# Mutating an antibody Fv against a YlmC/YmxH family sporulation protein

Target, a YlmC/YmxH family sporulation protein from Amphibacillus marinus: MLMITLSMLQAKEIVSIATGERMGNVIDLEIDVEKGLILEIIIANRSGLSGIFQKQGESIIPWSHIVTFGNDVILVK

Starting Fv: VH: EVQLQQSGPDLVKPGASVKISCKTSGYTPSLILIHWVKQSHGKSLEWIGGIFIEYGEGSYNQKFKDKATMTVDKSSSTGYMELRSLTSEDSAVYYCTRVDVGKSNYNYFDYWGQGTLVTVSS VL: DIQMTQTTSSLSASLGDRVTITCSASQGISKRLNWYQQKPDGTVKLLIYYANKLHSGVPSRFSGSGSGTDYSLTISNLEPEDIATYYCQQHSVDSWTFGGGTKLEIK

In silico complex, binder last:
């Protein structure tokens, strides 16, 4: 049985399963309040790579794209 | 020093399968992907896919998802790639290489195996 | 998919020359570009990452530059061991794509 708190979720870095590209950390969630479901995670673009590209600032990833919760990372497709 | 040692060359018949190994050594365990790259004779490099050694999860270039299967043995730090239903178009040198997610804020193939020649002939 | 183009497939130069190899992307890649050297025996090494950062152990005569869609690798003071094919490569959250390669020969 796996449980995760919000602070645990935010402490993990989002990583692309395809390439290993580091994408950033969770800064917000989109929730369907009628169904009680997390729909999307919102991440801040990684400042080391994204600091040059200011236009987007954030990335939106569907919750269903999460493949694995690791100790220090969340792997997404 | 980090080393990626690949299995030796294979001569195989059309329709058969081949499994290539890539043993990694010389590093402290961390978040490591093994990636596979194809180089046909006289042609450029093509990315096949990558797989996390620790998690056994990975992703494929769409072009190769019906051709290649990647697996790992975490205890021996060895990656494997099986190529199935071989044709002459699969004759190539296949490289393994790695990305160390834990080492750098930048993403690159830092070390490469020596390559494995696969020859498909009737 | 992002296409990587190296329009010069083969290039000849003399020892001591300054050589520039170019690479262009089909869209902006924000310096997510690496350069690799493949020796005639098949050995592949990383030279440059993030467009202009020199990988550890690579001679300082190698340098990279560029932004947006246009990138280059420069070799100052060409040496015999620089006979190789040079590949650019972009990386993204989705894929890795290589250029077609530029074979460098010494006249």
């Amino acid at each position: 049985m796996l449980m995760i708190t919000l602070s645990m979720l935010q402490a993990k870095e989002i990583v692309s399963i395809a390439t290993g590209e580091r994408m950033g950390n969770v800064i917000d969630l989109e929730i369907d309040v009628e169904k009680g479901l997390i729909l999307e995670i919102i991440i801040a673009n990684r400042s080391g790579l994204s600091g040059i590209f200011q236009k987007q600032g954030e990335s939106i990833i569907p919750w269903s794209h999460i493949v694995t919760f690791g100790n220090d990372v969340i792997l997404v497709k | 020093e980090v080393q990626l040692q690949q299995s030796g060359p294979d001569l195989v018949k059309p329709g058969a399968s081949v499994k290539i190994s890539c043993k990694t050594s010389g590093y402290t365990p961390s978040l490591i992907l093994i990636h596979w790259v194809k180089q046909s004779h006289g042609k450029s490099l093509e990315w096949i896919g990558g797989i996390f050694i620790e998690y056994g999860e990975g992703s494929y270039n769409q072009k190769f998802k019906d051709k290649a299967t990647m697996t790992v043995d975490k205890s021996s730090s060895t990656g494997y790639m099986e190529l199935r239903s071989l044709t002459s178009e699969d004759s190539a040198v296949y490289y393994c290489t790695r990305v160390d997610v834990g080492k750098s804020n930048y993403n690159y193939f830092d070390y490469w195996g020596q390559g494995t020649l696969v020859t498909v002939s009737s | 998919d992002i296409q990587m183009t190296q329009t010069t497939s083969s290039l000849s130069a003399s020892l001591g020359d300054r050589v520039t190899i170019t690479c262009s992307a089909s869209q902006g890649i924000s310096k997510r570009l690496n350069w690799y050297q493949q020796k005639p025996d098949g050995t592949v090494k990383l030279l440059i990452y993030y467009a202009n950062k020199l990988h550890s152990g690579v001679p300082s005569r190698f340098s990279g530059s560029g932004s947006g869609t246009d990138y280059s690798l420069t070799i100052s003071n060409l040496e015999p061991e620089d006979i190789a094919t040079y590949y650019c490569q972009q990386h993204s959250v989705d894929s890795w794509t290589f250029g077609g390669g530029t074979k460098l020969e010494i006249k």

The site on the target takes in V15 through M23, the loop from R46 to I52, and several residues between V67 and L75. It mixes hydrophobic side chains, such as I17, V73 and L75, with the charges of E21, R22 and R46.

Every structure and outcome here is computed by structure prediction, and no binding has been measured. Binder residues carry a VH or VL label, and unlabeled residues belong to the target. Numbering is sequential along each chain and follows no antibody scheme. Each trial is compared with the parent, the best design so far. The first parent is the starting Fv, which cannot be placed reliably on the target.

## Trial 1: VH Y55→T / VH V101→D

This variant is predicted to bind more weakly. It removes an aromatic ring from CDR-H2 and replaces a hydrophobic CDR-H3 side chain with an acid. Neither design has a dependable pose, so contacts cannot explain the loss. The starting Fv remains the parent.

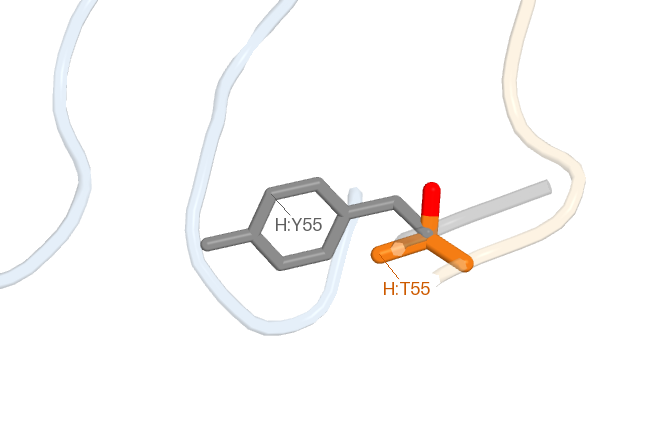
VH Y55→T with the parent laid onto the variant's pose, the old side chain gray and the new one orange; target residues, blue in close-ups, are too distant to appear here. Only one of the repeated predictions is pictured each time, with dashes for its possible hydrogen bonds; the text counts only contacts that most of the models share.

## Trial 2: VL Y50→A / VL D94→N

The pair is computed to be neutral. Trimming the CDR-L2 tyrosine and removing a negative charge from CDR-L3 leave the binding mode unresolved, and neither mutation is kept.

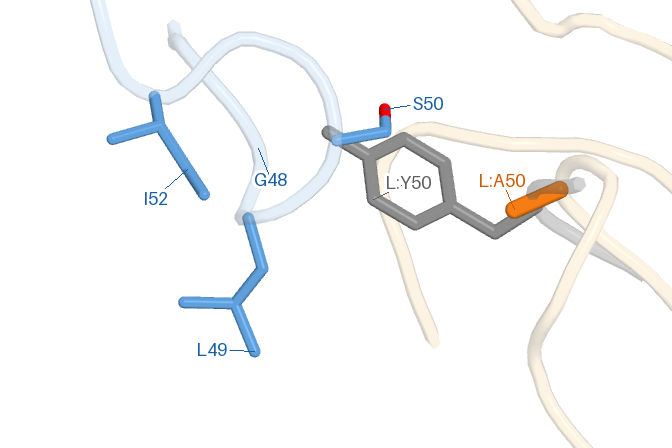
VL Y50→A with target G48, L49, S50 and I52.

## Trial 3: VH Y55→D / VH G102→D / VL S92→H

These mutations are computed to be unfavorable and are dropped. They add acids to CDR-H2 and CDR-H3 and a bulkier side chain to CDR-L3. A loss again accompanies replacement of VH Y55, though there are no trustworthy contacts to interpret.

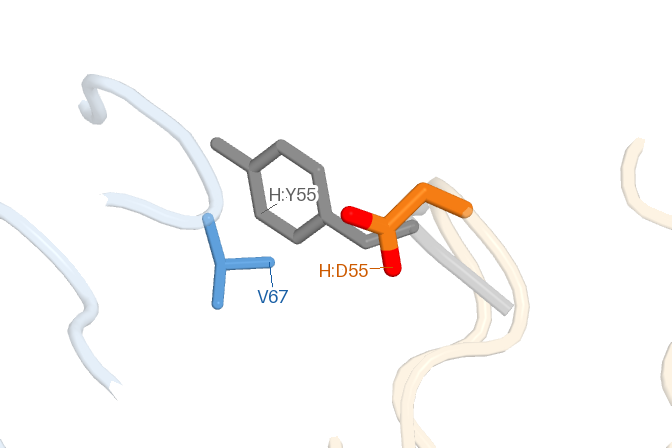
VH Y55→D near target V67, with the parent laid onto the variant's pose.

## Trial 4: VH N107→T / VL V93→P

Predicted binding is about the same. A branched hydroxyl side chain in CDR-H3 and a backbone-restricting proline in CDR-L3 do not settle the Fv on the target, so the parent stands.

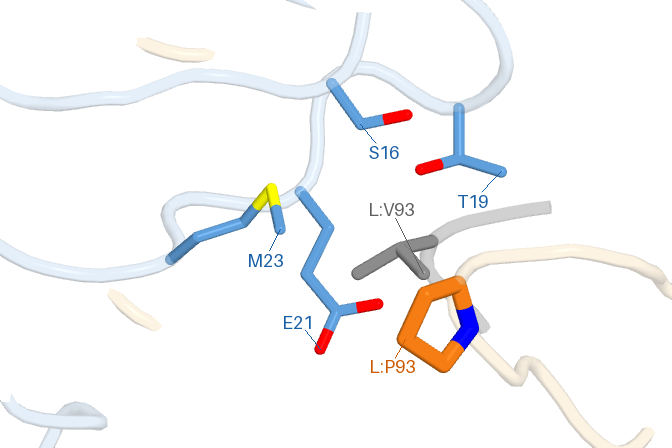
VL V93→P with target S16, T19, E21 and M23.

## Trial 5: VH S59→F / VL S92→D

The variant is predicted to bind more weakly and is set aside. Two small serines give way to a large ring and an acid. With the placement still uncertain, bulk and charge cannot be told apart as causes.

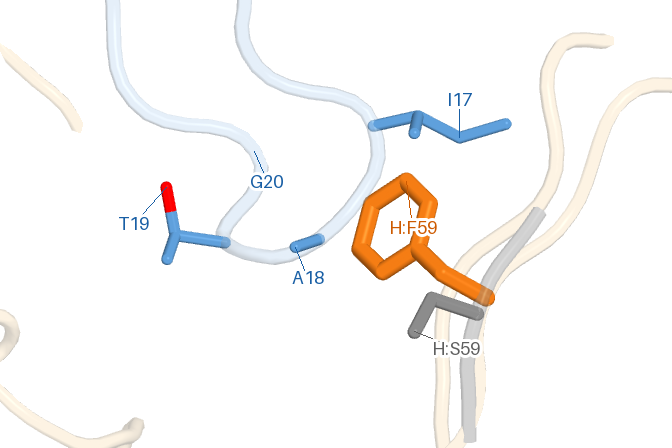
VH S59→F near target I17 through G20, with the parent overlaid on the variant's pose.

## Trial 6: VH G102→S / VL H91→Y

The computed effect is negligible. Serine limits the flexibility of CDR-H3 and tyrosine enlarges a ring in CDR-L3, but no clear pose emerges. The parent is unchanged.

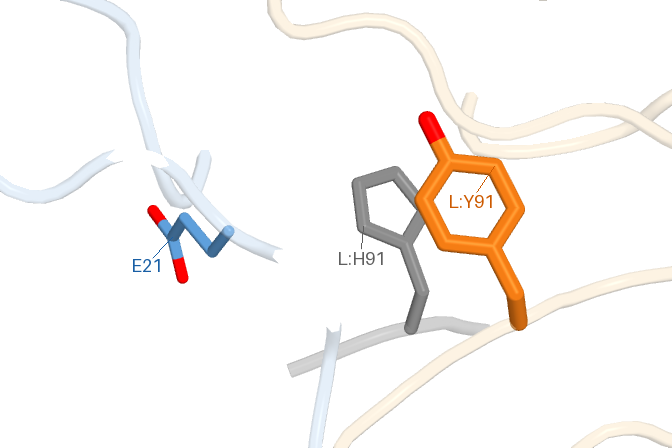
VL H91→Y beside target E21.

## Trial 7: VH Y55→E / VL D94→S

This pair is computed to be unfavorable and is discarded. Threonine, aspartate and glutamate at VH 55 have now all appeared in poorer variants. That suggests the tyrosine is useful, although each replacement has companions and none yields a reliable pose.

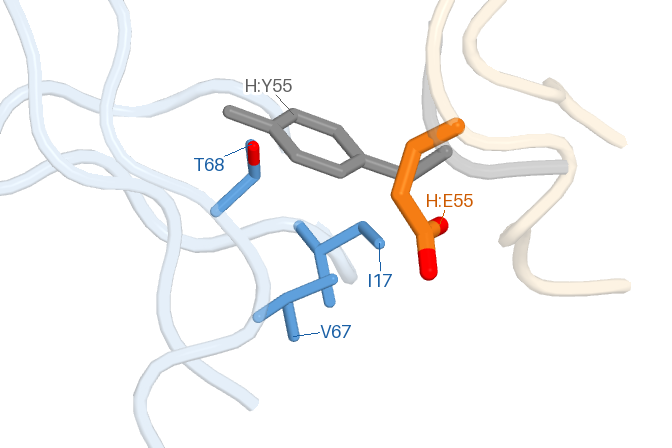
VH Y55→E near target I17, V67 and T68, with the parent laid onto the variant's pose.

## Trial 8: VH L33→M / VL Y50→L

The variant is predicted to bind far more tightly and becomes the parent. The Fv now takes a defined pose, in which VH M33 in CDR-H1 rests against target T19, while VL L50 makes no consistent contact.

Methionine is longer and more flexible than leucine, which may let it fit around the methyl group of T19. The contacts thus point toward the VH mutation, but the trial does not separate the two.

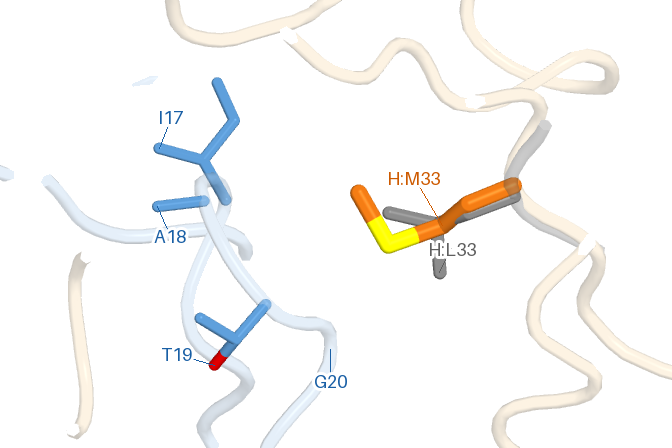
VH L33→M with target I17, A18, T19 and G20.

## Trial 9: VH N105→T / VL L50→Y

The pair is computed to be favorable, and both mutations carry forward. In CDR-H3, VH N105 hydrogen-bonds to target R46, whereas the shorter threonine only grazes R22 and R46. The restored VL Y50 brushes Q54, where leucine has no lasting contact.

The gain may come from shifts nearby. VH N107 loses a hydrogen bond to the G20 backbone, but VH W47 now meets A18, VH V101 packs against V15, and the VH S104 backbone hydrogen-bonds to R22. Leucine at VL 50 is evidently not needed to hold this pose.

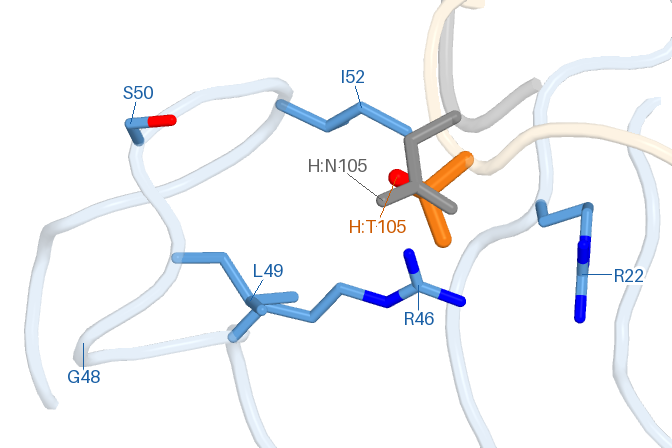
VH N105→T with target R22, R46, G48, L49, S50 and I52.

## Trial 10: VH F52→L / VH Y55→A / VH E57→Y

This variant is predicted to bind far more weakly and is rejected. In the parent's CDR-H2, VH F52 packs against target I17 and L75, VH Y55 lies across T68, G70, V73 and L75, and VH E57 leans on V67. The variant has no reliable pose.

Broad aromatic rings suit this largely hydrophobic patch, and leucine and alanine probably cover too little of it. The new tyrosine at VH 57 may also fit poorly.

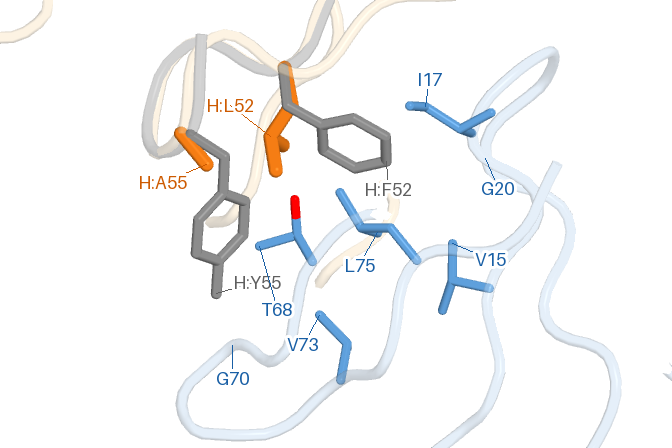
VH F52→L / VH Y55→A laid onto the parent's pose, with target residues including I17, T68, V73 and L75.

## Trial 11: VH L31→T / VH G58→P / VH S59→N

The set is computed to be strongly unfavorable, so the parent stays. There, VH L31 packs against target V73, VH G58 skims I17, and VH S59 fits against I17 and A18. After mutation, the Fv can no longer be placed with confidence.

Threonine offers less hydrophobic surface, proline may distort CDR-H2, and asparagine may crowd a space suited to serine. Any of these could be responsible.

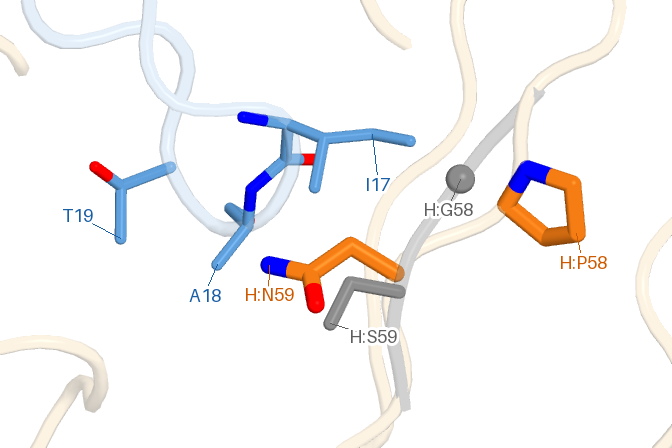
VH G58→P / VH S59→N laid onto the parent's pose, with target I17, A18 and T19.

## Trial 12: VH G58→S / VL K53→N

The variant is predicted to bind more weakly and is not kept. Serine at VH 58 touches target I17 as lightly as glycine does, and neither residue at VL 53 engages the target consistently.

The differences lie elsewhere. VH E57 gains a hydrogen bond to T68 and packing against L75, but VH W47 leaves A18, and hydrogen bonds from the VH S104 backbone to R22 and the VL S92 backbone to T19 disappear. Losing glycine's backbone freedom may shift the interface, though this is only an inference.

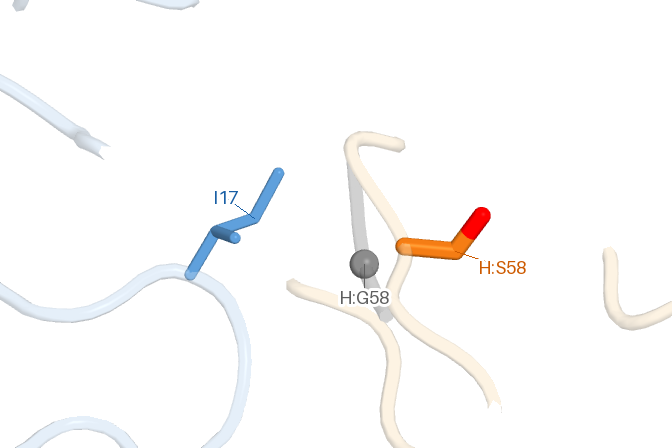
VH G58→S beside target I17.

## Trial 13: VH N107→A / VL K53→N / VL H91→Y

This variant is predicted to bind more tightly and becomes the parent. VH N107 hydrogen-bonds to the target T19 backbone, while alanine instead packs against T19 and E21. VL H91 hardly reaches E21, but tyrosine lies against it. VL 53 still has no steady contact.

Around these changes, the backbones of VH V101, VH G102 and VH T105 gain hydrogen bonds with R22. The VH W47 contact with A18 is lost, as are the backbone bonds from VH S104 to R22 and VL S92 to T19. A smaller side chain at VH 107 and a larger ring at VL 91 may fit E21 better and let CDR-H3 settle along R22, but no single mutation can take the credit.

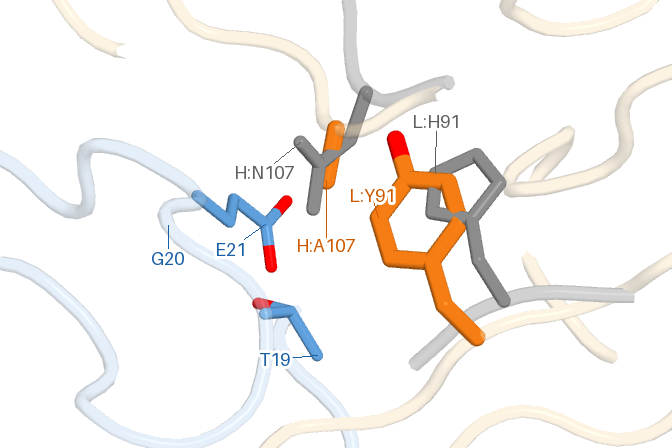
VH N107→A / VL H91→Y with target T19, G20 and E21.

## Trial 14: VH G58→S / VH G102→S / VL D94→Y

These mutations are computed to be highly unfavorable and are dropped. In the parent, the VH G102 backbone hydrogen-bonds to target R22, while VH G58 and VL D94 just reach I17 and A18, respectively. The variant's pose is uncertain.

The serines may disfavor loop shapes that glycine allows, or tyrosine may be too large beside A18. VH G102→S is also part of neutral trial 6, but that parent has no defined pose to lose.

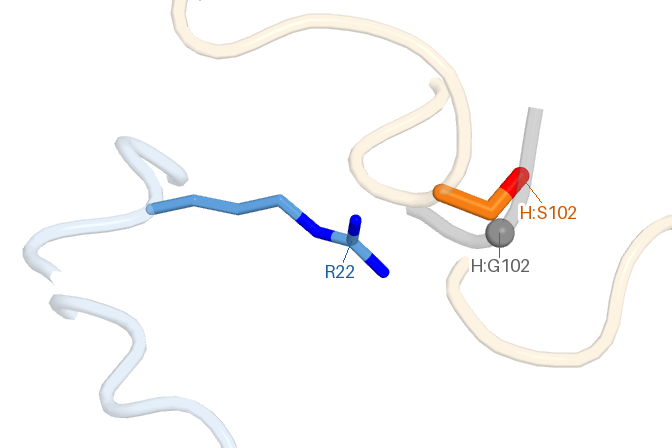
VH G102→S beside target R22.

## Trial 15: VH T105→S / VL R32→K / VL V93→L

Predicted binding is essentially unchanged, and the parent is retained. Serine at VH 105 keeps threonine's packing and backbone-to-backbone hydrogen bond with target R22, and also meets R46. Lysine at VL 32 preserves the salt bridge to E21, but loses arginine's packing against E21 and L49 and its hydrogen bonds to the S47 and G48 backbone.

Leucine at VL 93 gives up valine's backbone bond to S16 and its packing against M23, G51 and I52. Elsewhere, VL D94 gains a hydrogen bond to S16, and VH M33 leaves T19.

The contacts do not fully explain why these losses cost so little. The retained bonds to E21 and R22 may matter most, and removing the close approach of VL R32 to the likewise positive R46 may compensate.

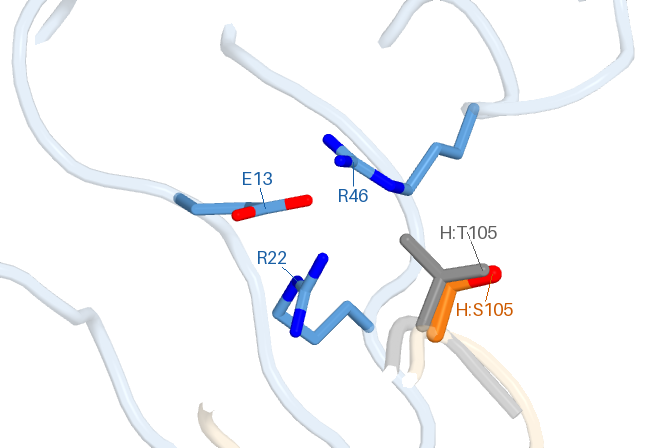
VH T105→S with target E13, R22 and R46.

## Trial 16: VL N52→S / VL D94→Y

The variant is predicted to bind much more weakly and is discarded. In the parent, VL N52 has no regular target contact and VL D94 only brushes A18, yet the variant loses its defined pose. VL D94→Y is shared with the large loss in trial 14, making the bulky ring the likelier cause, although it is not tested alone.

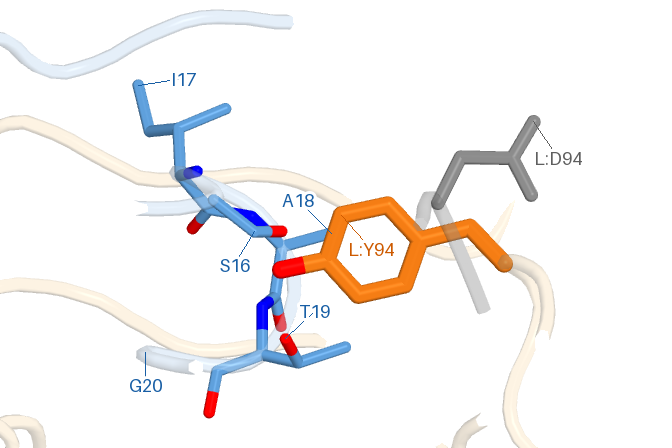
VL D94→Y laid onto the parent's pose, with target S16 through G20.

## Trial 17: VH Y55→A / VH G58→S

The pair is computed to be unfavorable and is not adopted. VH Y55 covers target T68, G70, V73 and L75 and hydrogen-bonds to the N71 backbone, and alanine keeps none of this. VH 58 grazes I17 as either glycine or serine.

VH E57 picks up packing against I17 and T68 and a hydrogen bond to T68, while VH M33 loses T19. The missing ring is a plausible cause, but VH G58→S also appears only in poorer variants and may contribute.

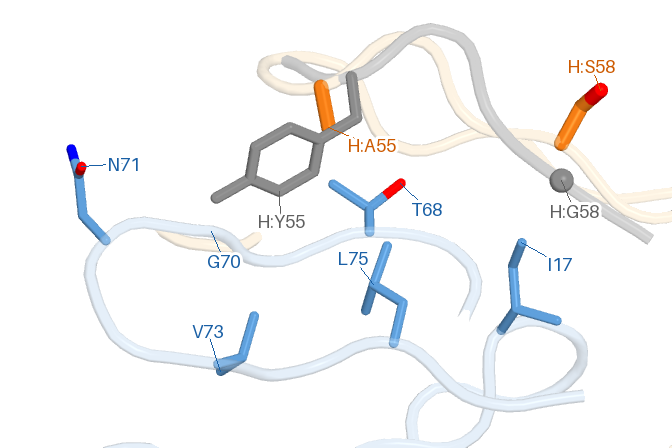
VH Y55→A / VH G58→S with target I17, T68, G70, N71, V73 and L75.

## The resulting design: VH L33→M / VH N105→T / VH N107→A / VL K53→N / VL H91→Y

The best design overall is the variant from trial 13: VH: EVQLQQSGPDLVKPGASVKISCKTSGYTPSLIMIHWVKQSHGKSLEWIGGIFIEYGEGSYNQKFKDKATMTVDKSSSTGYMELRSLTSEDSAVYYCTRVDVGKSTYAYFDYWGQGTLVTVSS VL: DIQMTQTTSSLSASLGDRVTITCSASQGISKRLNWYQQKPDGTVKLLIYYANNLHSGVPSRFSGSGSGTDYSLTISNLEPEDIATYYCQQYSVDSWTFGGGTKLEIK

It is predicted to bind far more tightly than the starting Fv, and its interface is modelled with moderate confidence. It combines the mutations from trials 8, 9 and 13, with VL 50 back at its original tyrosine.

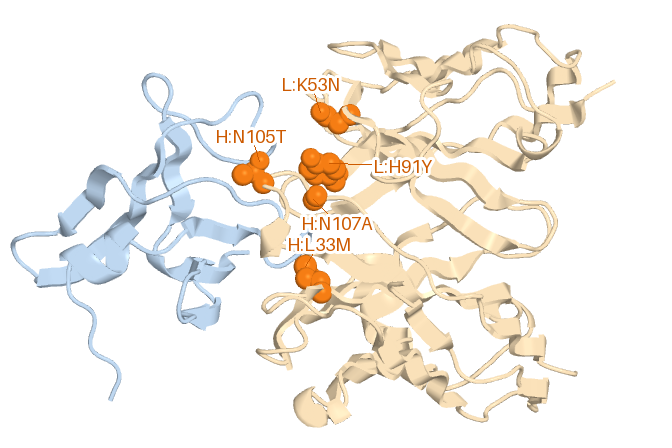
The whole final complex, with the target pale blue, the Fv pale orange and the side chains that differ from the start as orange spheres.

## What this target wants from a binder

The predictions favor aromatic and hydrophobic cover over target I17, V73 and L75, supplied by VH F52, VH Y55 and VH L31. Around T19 and E21, they favor a flexible methionine at VH 33, a small alanine at VH 107 and a tyrosine at VL 91, although each arrives with other mutations. VL W96 adds a ring against T19 and a hydrogen bond to the A18 backbone.

Target E21 pairs with a positive charge at VL 32, where arginine or lysine appears to serve. R22 is held by the CDR-H3 backbone at VH V101, VH G102 and VH 105, the last accepting threonine or serine.

The predictions argue against small or acidic replacements for VH Y55, replacing the glycine at VH 58, enlarging VH S59, and placing tyrosine at VL 94. Each of these cautions is inferred from variants that carry several mutations.